# A helical minibinder against ribosomal protein bS16

The target was bS16, a protein of the small ribosomal subunit, from Chloroflexus aggregans. Its site combined a strand surface carrying K3, R5, R8, Y17 and Y39, the loops around K13 and T42, and a helix bearing V68 and K71.

Target sequence: MVKIRLRRTGKTKQPSYRIVVADSRSPRDGKFIETIGYYLPTRQPKVLEVNADRARYWLGVGAQPTDVVVKLLKRVNILDEQGKVVAES

Starting binder, 64 residues: MDFAELFALASKEQQKAFDTISSAIDSAAENSGGDAKDFYTDLGVLFHEEFFEELQRMEARRQQ

Computed backbone of the complex, before any changes:
Amino acid sequence: MVKIRLRRTGKTKQPSYRIVVADSRSPRDGKFIETIGYYLPTRQPKVLEVNADRARYWLGVGAQPTDVVVKLLKRVNILDEQGKVVAES
Amino acid sequence: MDFAELFALASKEQQKAFDTISSAIDSAAENSGGDAKDFYTDLGVLFHEEFFEELQRMEARRQQ
């Protein structure tokens, strides 16, 4: 129903992604509800920023992250190795 | 080194492969909707990560 997914931004040789929440109940197009972070996979060090409070909120109400978003959320310790929300600071 | 610097050191064959593959993934995502668009967008992330990591490994070996 609600998804947490990536939105491609940036140039072909400087790819960047926003981490967005989208409601699949919307008409087609998958309009975004909220931007909760961004990921720059070709920076050194890699740039990964996530608003943890917003991510926990949406995960807590049942938003479904895509496979790559799960990987990114694990990297910032919002999800544990089993994909469960880390409940405390 | 950032990606642009490492990319400039890659072979012409690697540069061409990157351009071809990256463009194909971007096109597939642009021409898809719903879950299919998400699949190709995720694939692009994985490709960019792996390609950049390979360039970094090559540069690390040169320093040995």

All structures and all shifts in binding described here were computed, and none was checked by experiment.

Binder helix 3 supplied most of the starting interface, laying T41, V45 and L46 against a patch formed by target L6, Y17, Y39 and V68, with acidic side chains on either side. Helices 1 and 2 reached target K13, T42 and R8. Each step mutated the template, meaning the best design up to that point.

## Helix 3 and the acidic side of helix 2

The first step, H48K/F52H in helix 3, left computed binding about level. Lysine kept the histidine's contacts with target P15 and Y17 and added T12, while the smaller ring at 52 held target T42 but lost R43. These changes may have offset each other, and neither mutation was kept.

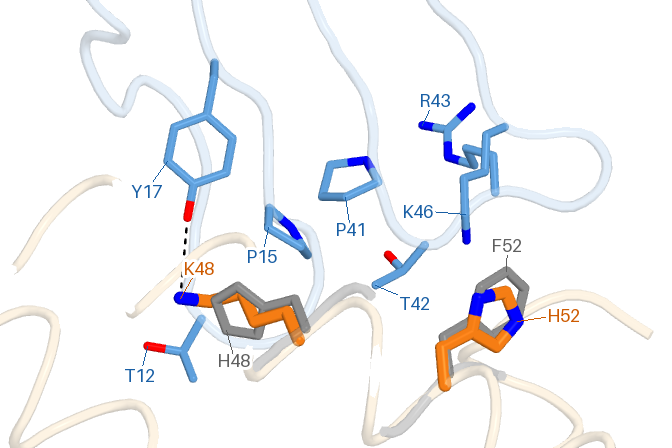
H48K/F52H near target T12, P15, Y17, T42 and R43, with old side chains gray, new ones orange and target residues blue. Throughout, dashed lines are the polar contacts of just the one model drawn; a bond that most other predictions lack is treated as absent in the text.

K37->H also ranked about the same and was set aside. The lysine had no stable partner, and the histidine's new contact with target R28 apparently added little.

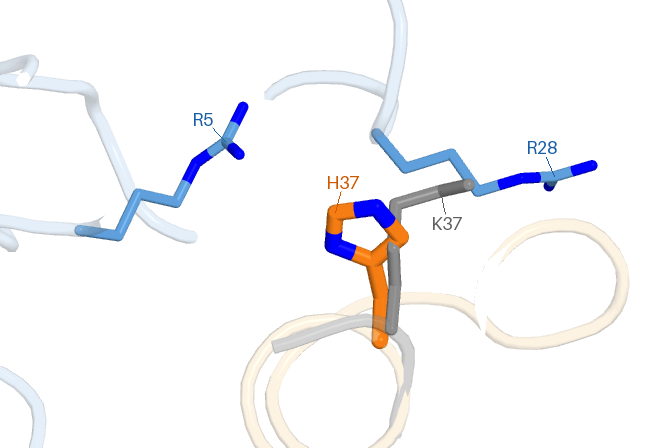
K37->H beside target R5 and R28.

D42->E/H48->Y gave a predicted gain and became the template. Glutamate preserved the hydrogen bonds to target T66 and the V68 backbone. Tyrosine stayed against target P15 but hydrogen-bonded to R8 instead of Y17. Longer reach may have helped at either position.

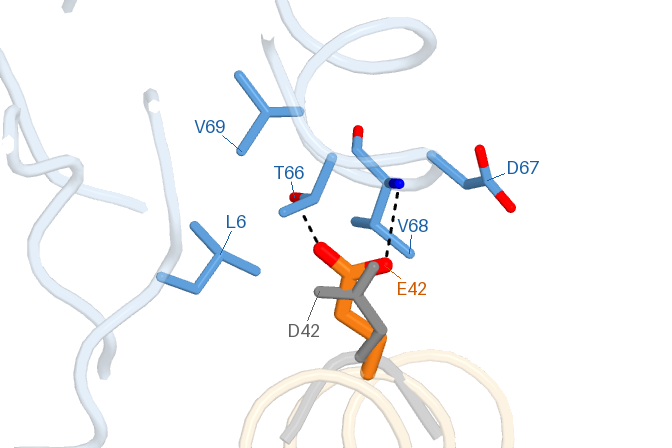
D42->E beside target T66, D67 and V68.

With D19->E/E42->L, computed binding fell sharply, and the binder could not be placed reliably. Binder D19 had paired with target K13, and leucine cannot accept the hydrogen bonds that E42 made. Either mutation could have been responsible.

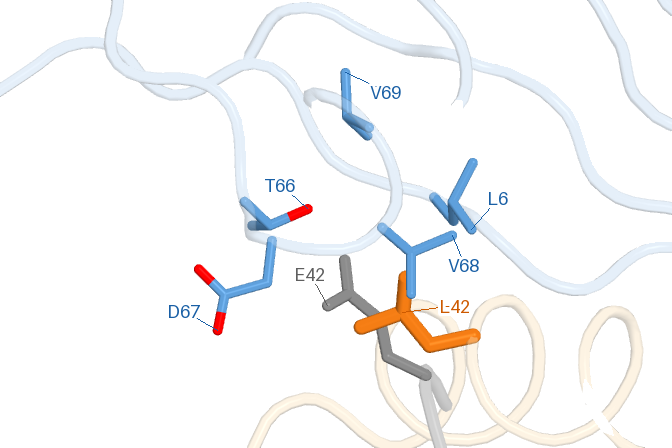
E42->L overlaid on the earlier pose, near target T66, D67 and V68.

D19->E/D26->H/E49->D ranked worse. E19 still paired with target K13, but H26 replaced a salt bridge to target R8 with a hydrogen bond. The shorter D49 kept its hydrogen bond to target Y39 and paired with K46, yet no longer lay against the Y39 ring. The lost charge or packing plausibly contributed.

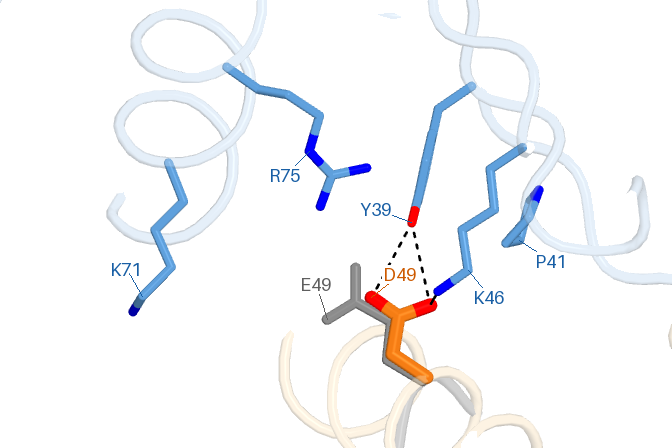
E49->D among target Y39, K46 and K71.

## Helix 1 and the loop around target T42

F3->S was predicted to stabilize the complex and was carried forward. A hydrogen bond to target T42 replaced the ring's packing there, while binder E49 and Q56 settled against target K46 and Q44, respectively. A small hydroxyl seemed to be one way of suiting this polar loop.

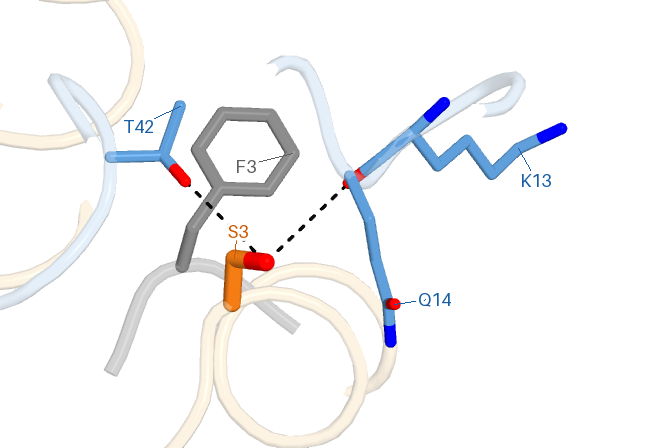
F3->S beside target K13, Q14 and T42.

S3->F/E42->D/Q56->K produced a predicted loss. The ring at 3 contacted target K13 and T42, and aspartate kept the hydrogen bonds at 42, adding one to the target D67 backbone. K56, however, left target Q44 and approached K46, where like charges may have repelled.

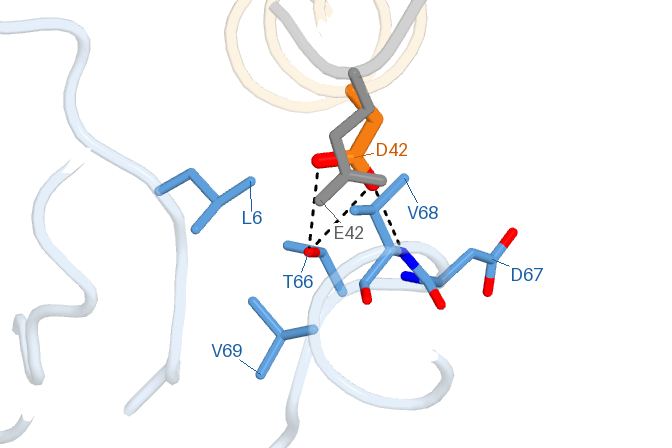
E42->D near target T66, D67 and V68.

Q56->K alone also lowered computed binding. Here the lysine stayed against target Q44 and even hydrogen-bonded to it, but binder S3 lost its bond to target T42. The cost may therefore have been indirect, rather than simple repulsion.

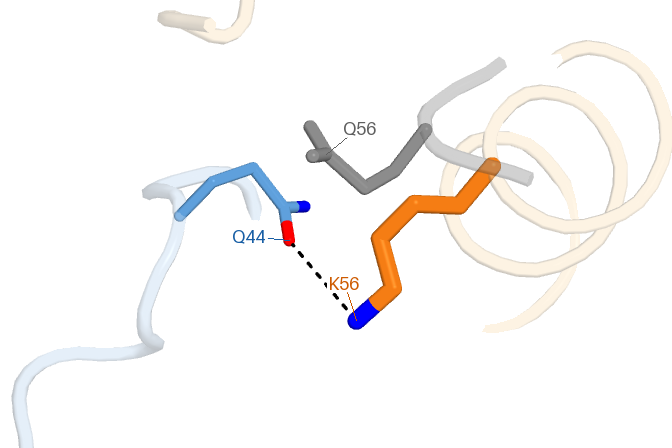
Q56->K beside target Q44.

## The contacts along helix 3 and their neighbors

A4->Q/D35->A/E53->W ranked below the template. Q4 made fuller contact with target Q14, but helix 3 gave up the salt bridges from D35 to target K3 and from E53 to target K46. Neither replacement found a lasting partner, so the missing acids were a likely cause.

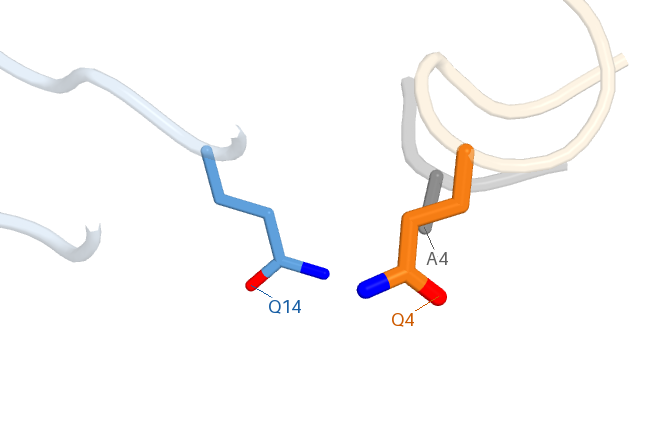
A4->Q beside target Q14.

A large predicted loss followed D2->A/D38->S. Position 2 only grazed the target before and after. D38 had bridged target K3 and R5 and rested against R5 and T66, whereas serine merely brushed T66, which made that mutation the stronger suspect.

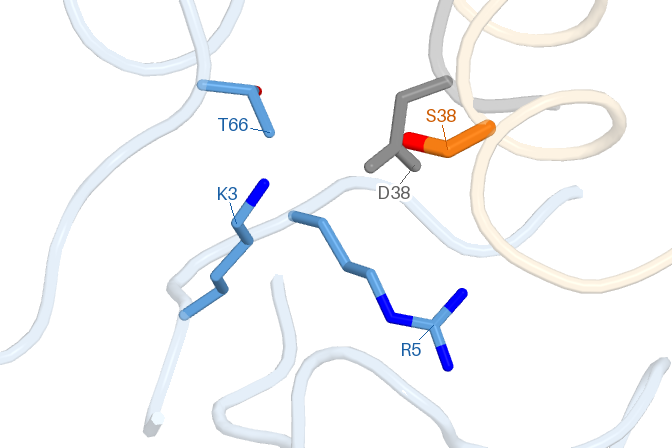
D38->S facing target K3, R5 and T66.

S3->L made no appreciable difference to the ranking, so serine stayed. Leucine lay against target K13 and T42 and formed a main-chain hydrogen bond with T42, while binder E49 and Q56 lost the packing they had gained with serine. The two arrangements appeared comparable.

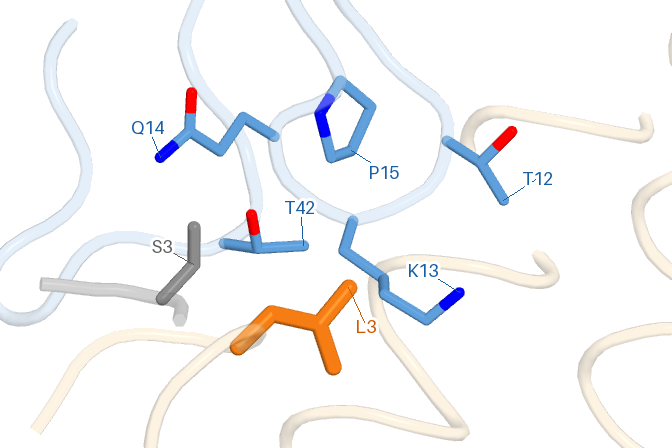
S3->L near target K13 and T42.

F7->Q/D35->W/E42->R was predicted to destabilize the complex severely, and no dependable binding geometry emerged. The step removed a ring from target K13 and an acid from target K3. It also put a positive charge at the start of the target's V68 helix, where backbone amides generally prefer acceptors. The effects could not be separated.

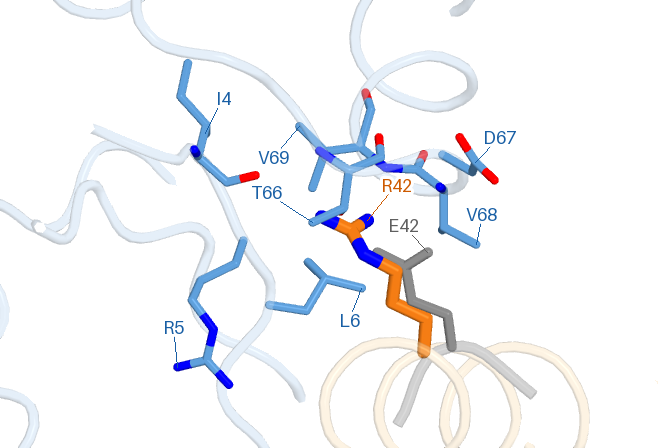
E42->R superimposed on the earlier pose, near target R5, T66 and V68.

E42->H left computed binding essentially unchanged and was not adopted. Histidine rested against target D67 and V68 without the glutamate's hydrogen bonds, and binder V45 gained contact with target V68. Packing could apparently stand in for those bonds, so an acid was not essential here.

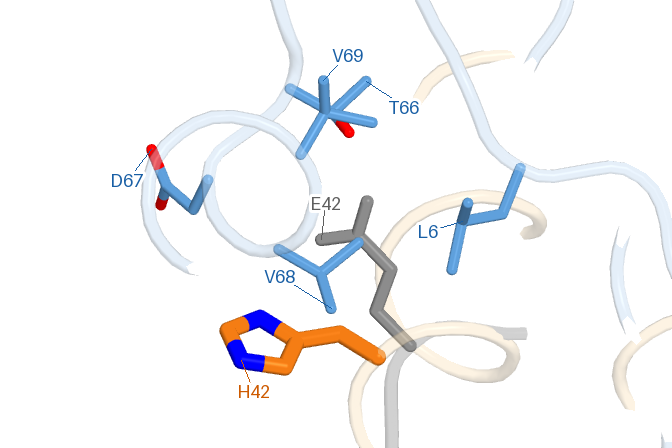
E42->H beside target T66, D67 and V68.

## Around target R8 and K13, and the flanking salt bridges

S3->F/S22->D/Q56->K ranked better and became the template. In helix 2, D22 formed a salt bridge with target R8 where serine had no regular contact. F3 lay against target K13 and T42, bonding to the T42 backbone, and binder Y48 gained a hydrogen bond to the target K13 backbone. K56 sat near the like charge of target K46 and, having ranked worse alone, may have been a passenger.

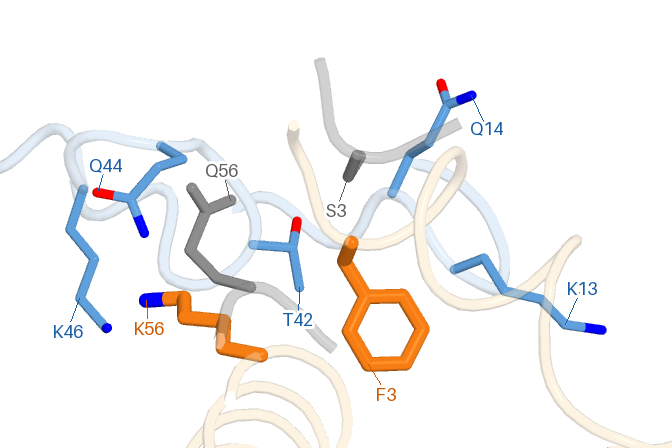
S3->F and Q56->K with target K13, T42, Q44 and K46.

Computed binding dropped steeply with D22->E/D35->L/Y48->R, leaving the binder's placement uncertain. The step lengthened an acid paired with target R8, removed one paired with target K3, and swapped the ring beside target K13 for a positive charge. A poorer charge match to this basic surface was a reasonable explanation.

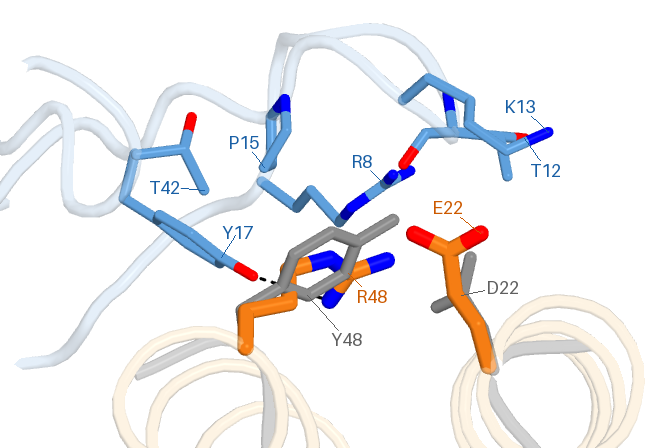
Y48->R and D22->E near target R8, K13 and P15.

D22->L on its own ranked far worse. Leucine lost the salt bridge to target R8 and only skimmed T12, while binder F3 and Y48 both let go of target K13. This suggested that the aspartate also helped seat other binder residues against that loop.

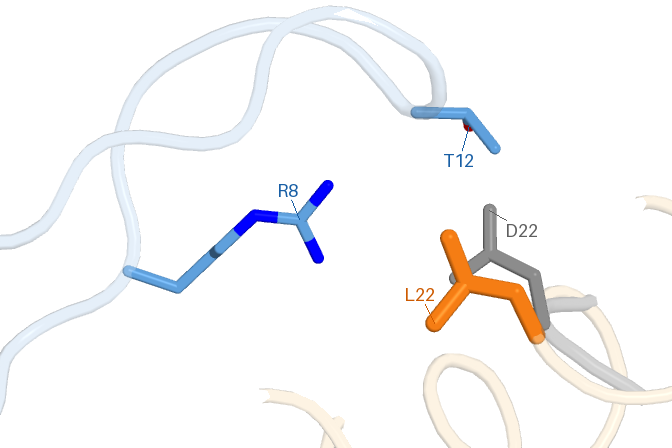
D22->L beside target R8 and T12.

F3->I/D38->L/E53->K brought a large predicted loss, with no trustworthy model of the complex. Besides replacing the ring at 3, it removed salt bridges to target K3, R5 and K46 and reversed the charge facing K46. Electrostatics probably contributed, though no mutation was isolated.

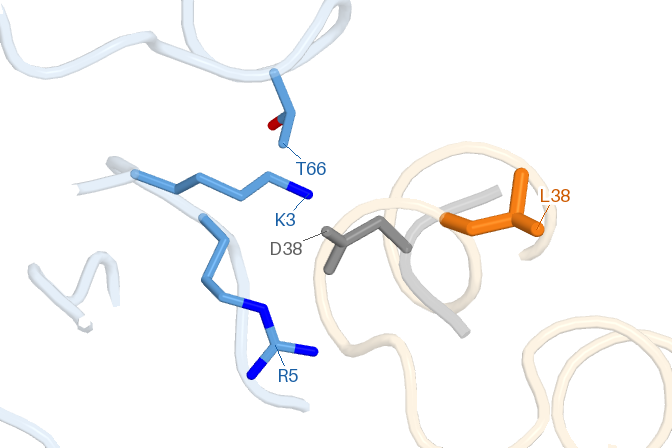
D38->L placed on the earlier pose, facing target K3, R5 and T66.

Q14->T, in binder helix 2, raised computed binding and was kept. Neither side chain made sustained contact with the target. Elsewhere, binder D22 gained a hydrogen bond to target T12, and binder E49 regained its salt bridge to target K71. The contacts did not reveal how threonine brought this about.

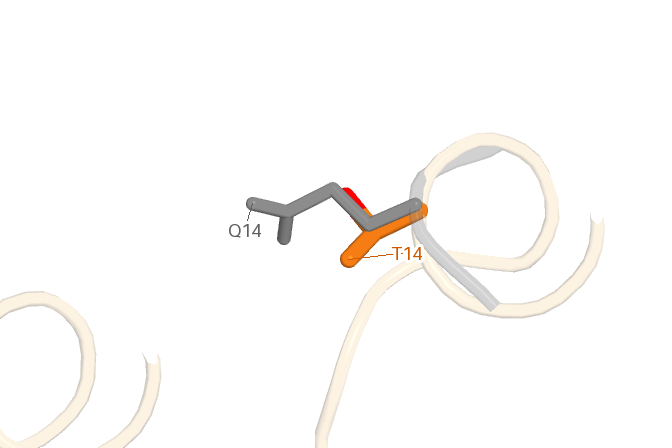
Q14->T on the binder, with no target residue near enough to be drawn.

F3->Y/Y48->L sent computed binding far down. Y3 reproduced the phenylalanine's contacts. L48 still touched target P15 and T42 but lost both packing and hydrogen bonding with K13, from which binder F7, F18 and D19 also disengaged. That pattern pointed toward position 48 without proving it.

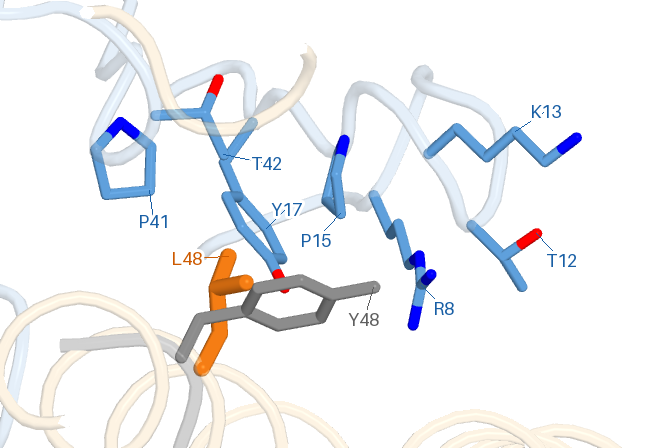
Y48->L among target K13, P15 and T42.

## The whole interface

The best design was the template produced by Q14->T, and it ranked far better than the start. It carried Q14->T/S22->D/D42->E/H48->Y/Q56->K, with position 3 back at phenylalanine.

Final binder: MDFAELFALASKETQKAFDTIDSAIDSAAENSGGDAKDFYTELGVLFYEEFFEELKRMEARRQQ

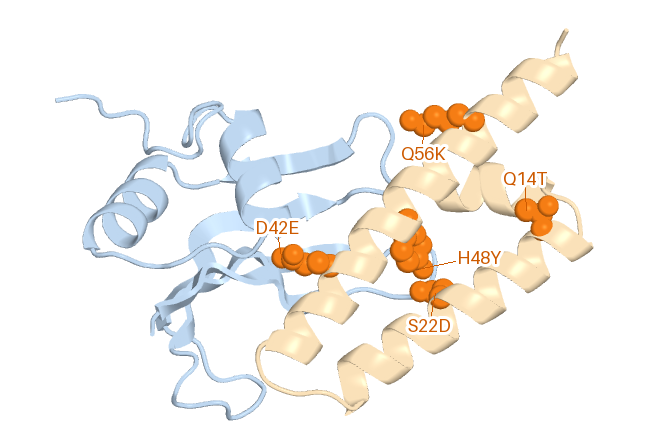
The final complex, with the target pale blue, the binder pale orange and side chains that differ from the start as orange spheres.

The predictions favored an acidic binder face around a compact packing center. Binder T41, V45 and L46, never mutated, covered target Y17, Y39 and V68. Around them, binder D22 and D26 met target R8, D35 and D38 met the target's K3/R5 patch, and D19, E49 and E53 met target K13, K71 and K46, respectively. The evidence for an acid was cleanest at 22, since the others changed only in combination.

At the target's K13 loop, the favored arrangement was an aromatic cluster of binder F3, F7, F18 and Y48, with tyrosine supplying both a ring and a hydrogen bond. Position 3 also accommodated serine or leucine in an earlier template, and position 42 accepted glutamate or histidine. Threonine was preferred to glutamine at 14, away from the contacts.

The predictions argued against stripping the acids that faced basic target residues, and against lysine at 56 by itself. Leucine or arginine at 42 or 48 also looked best avoided, although each appeared only alongside other mutations.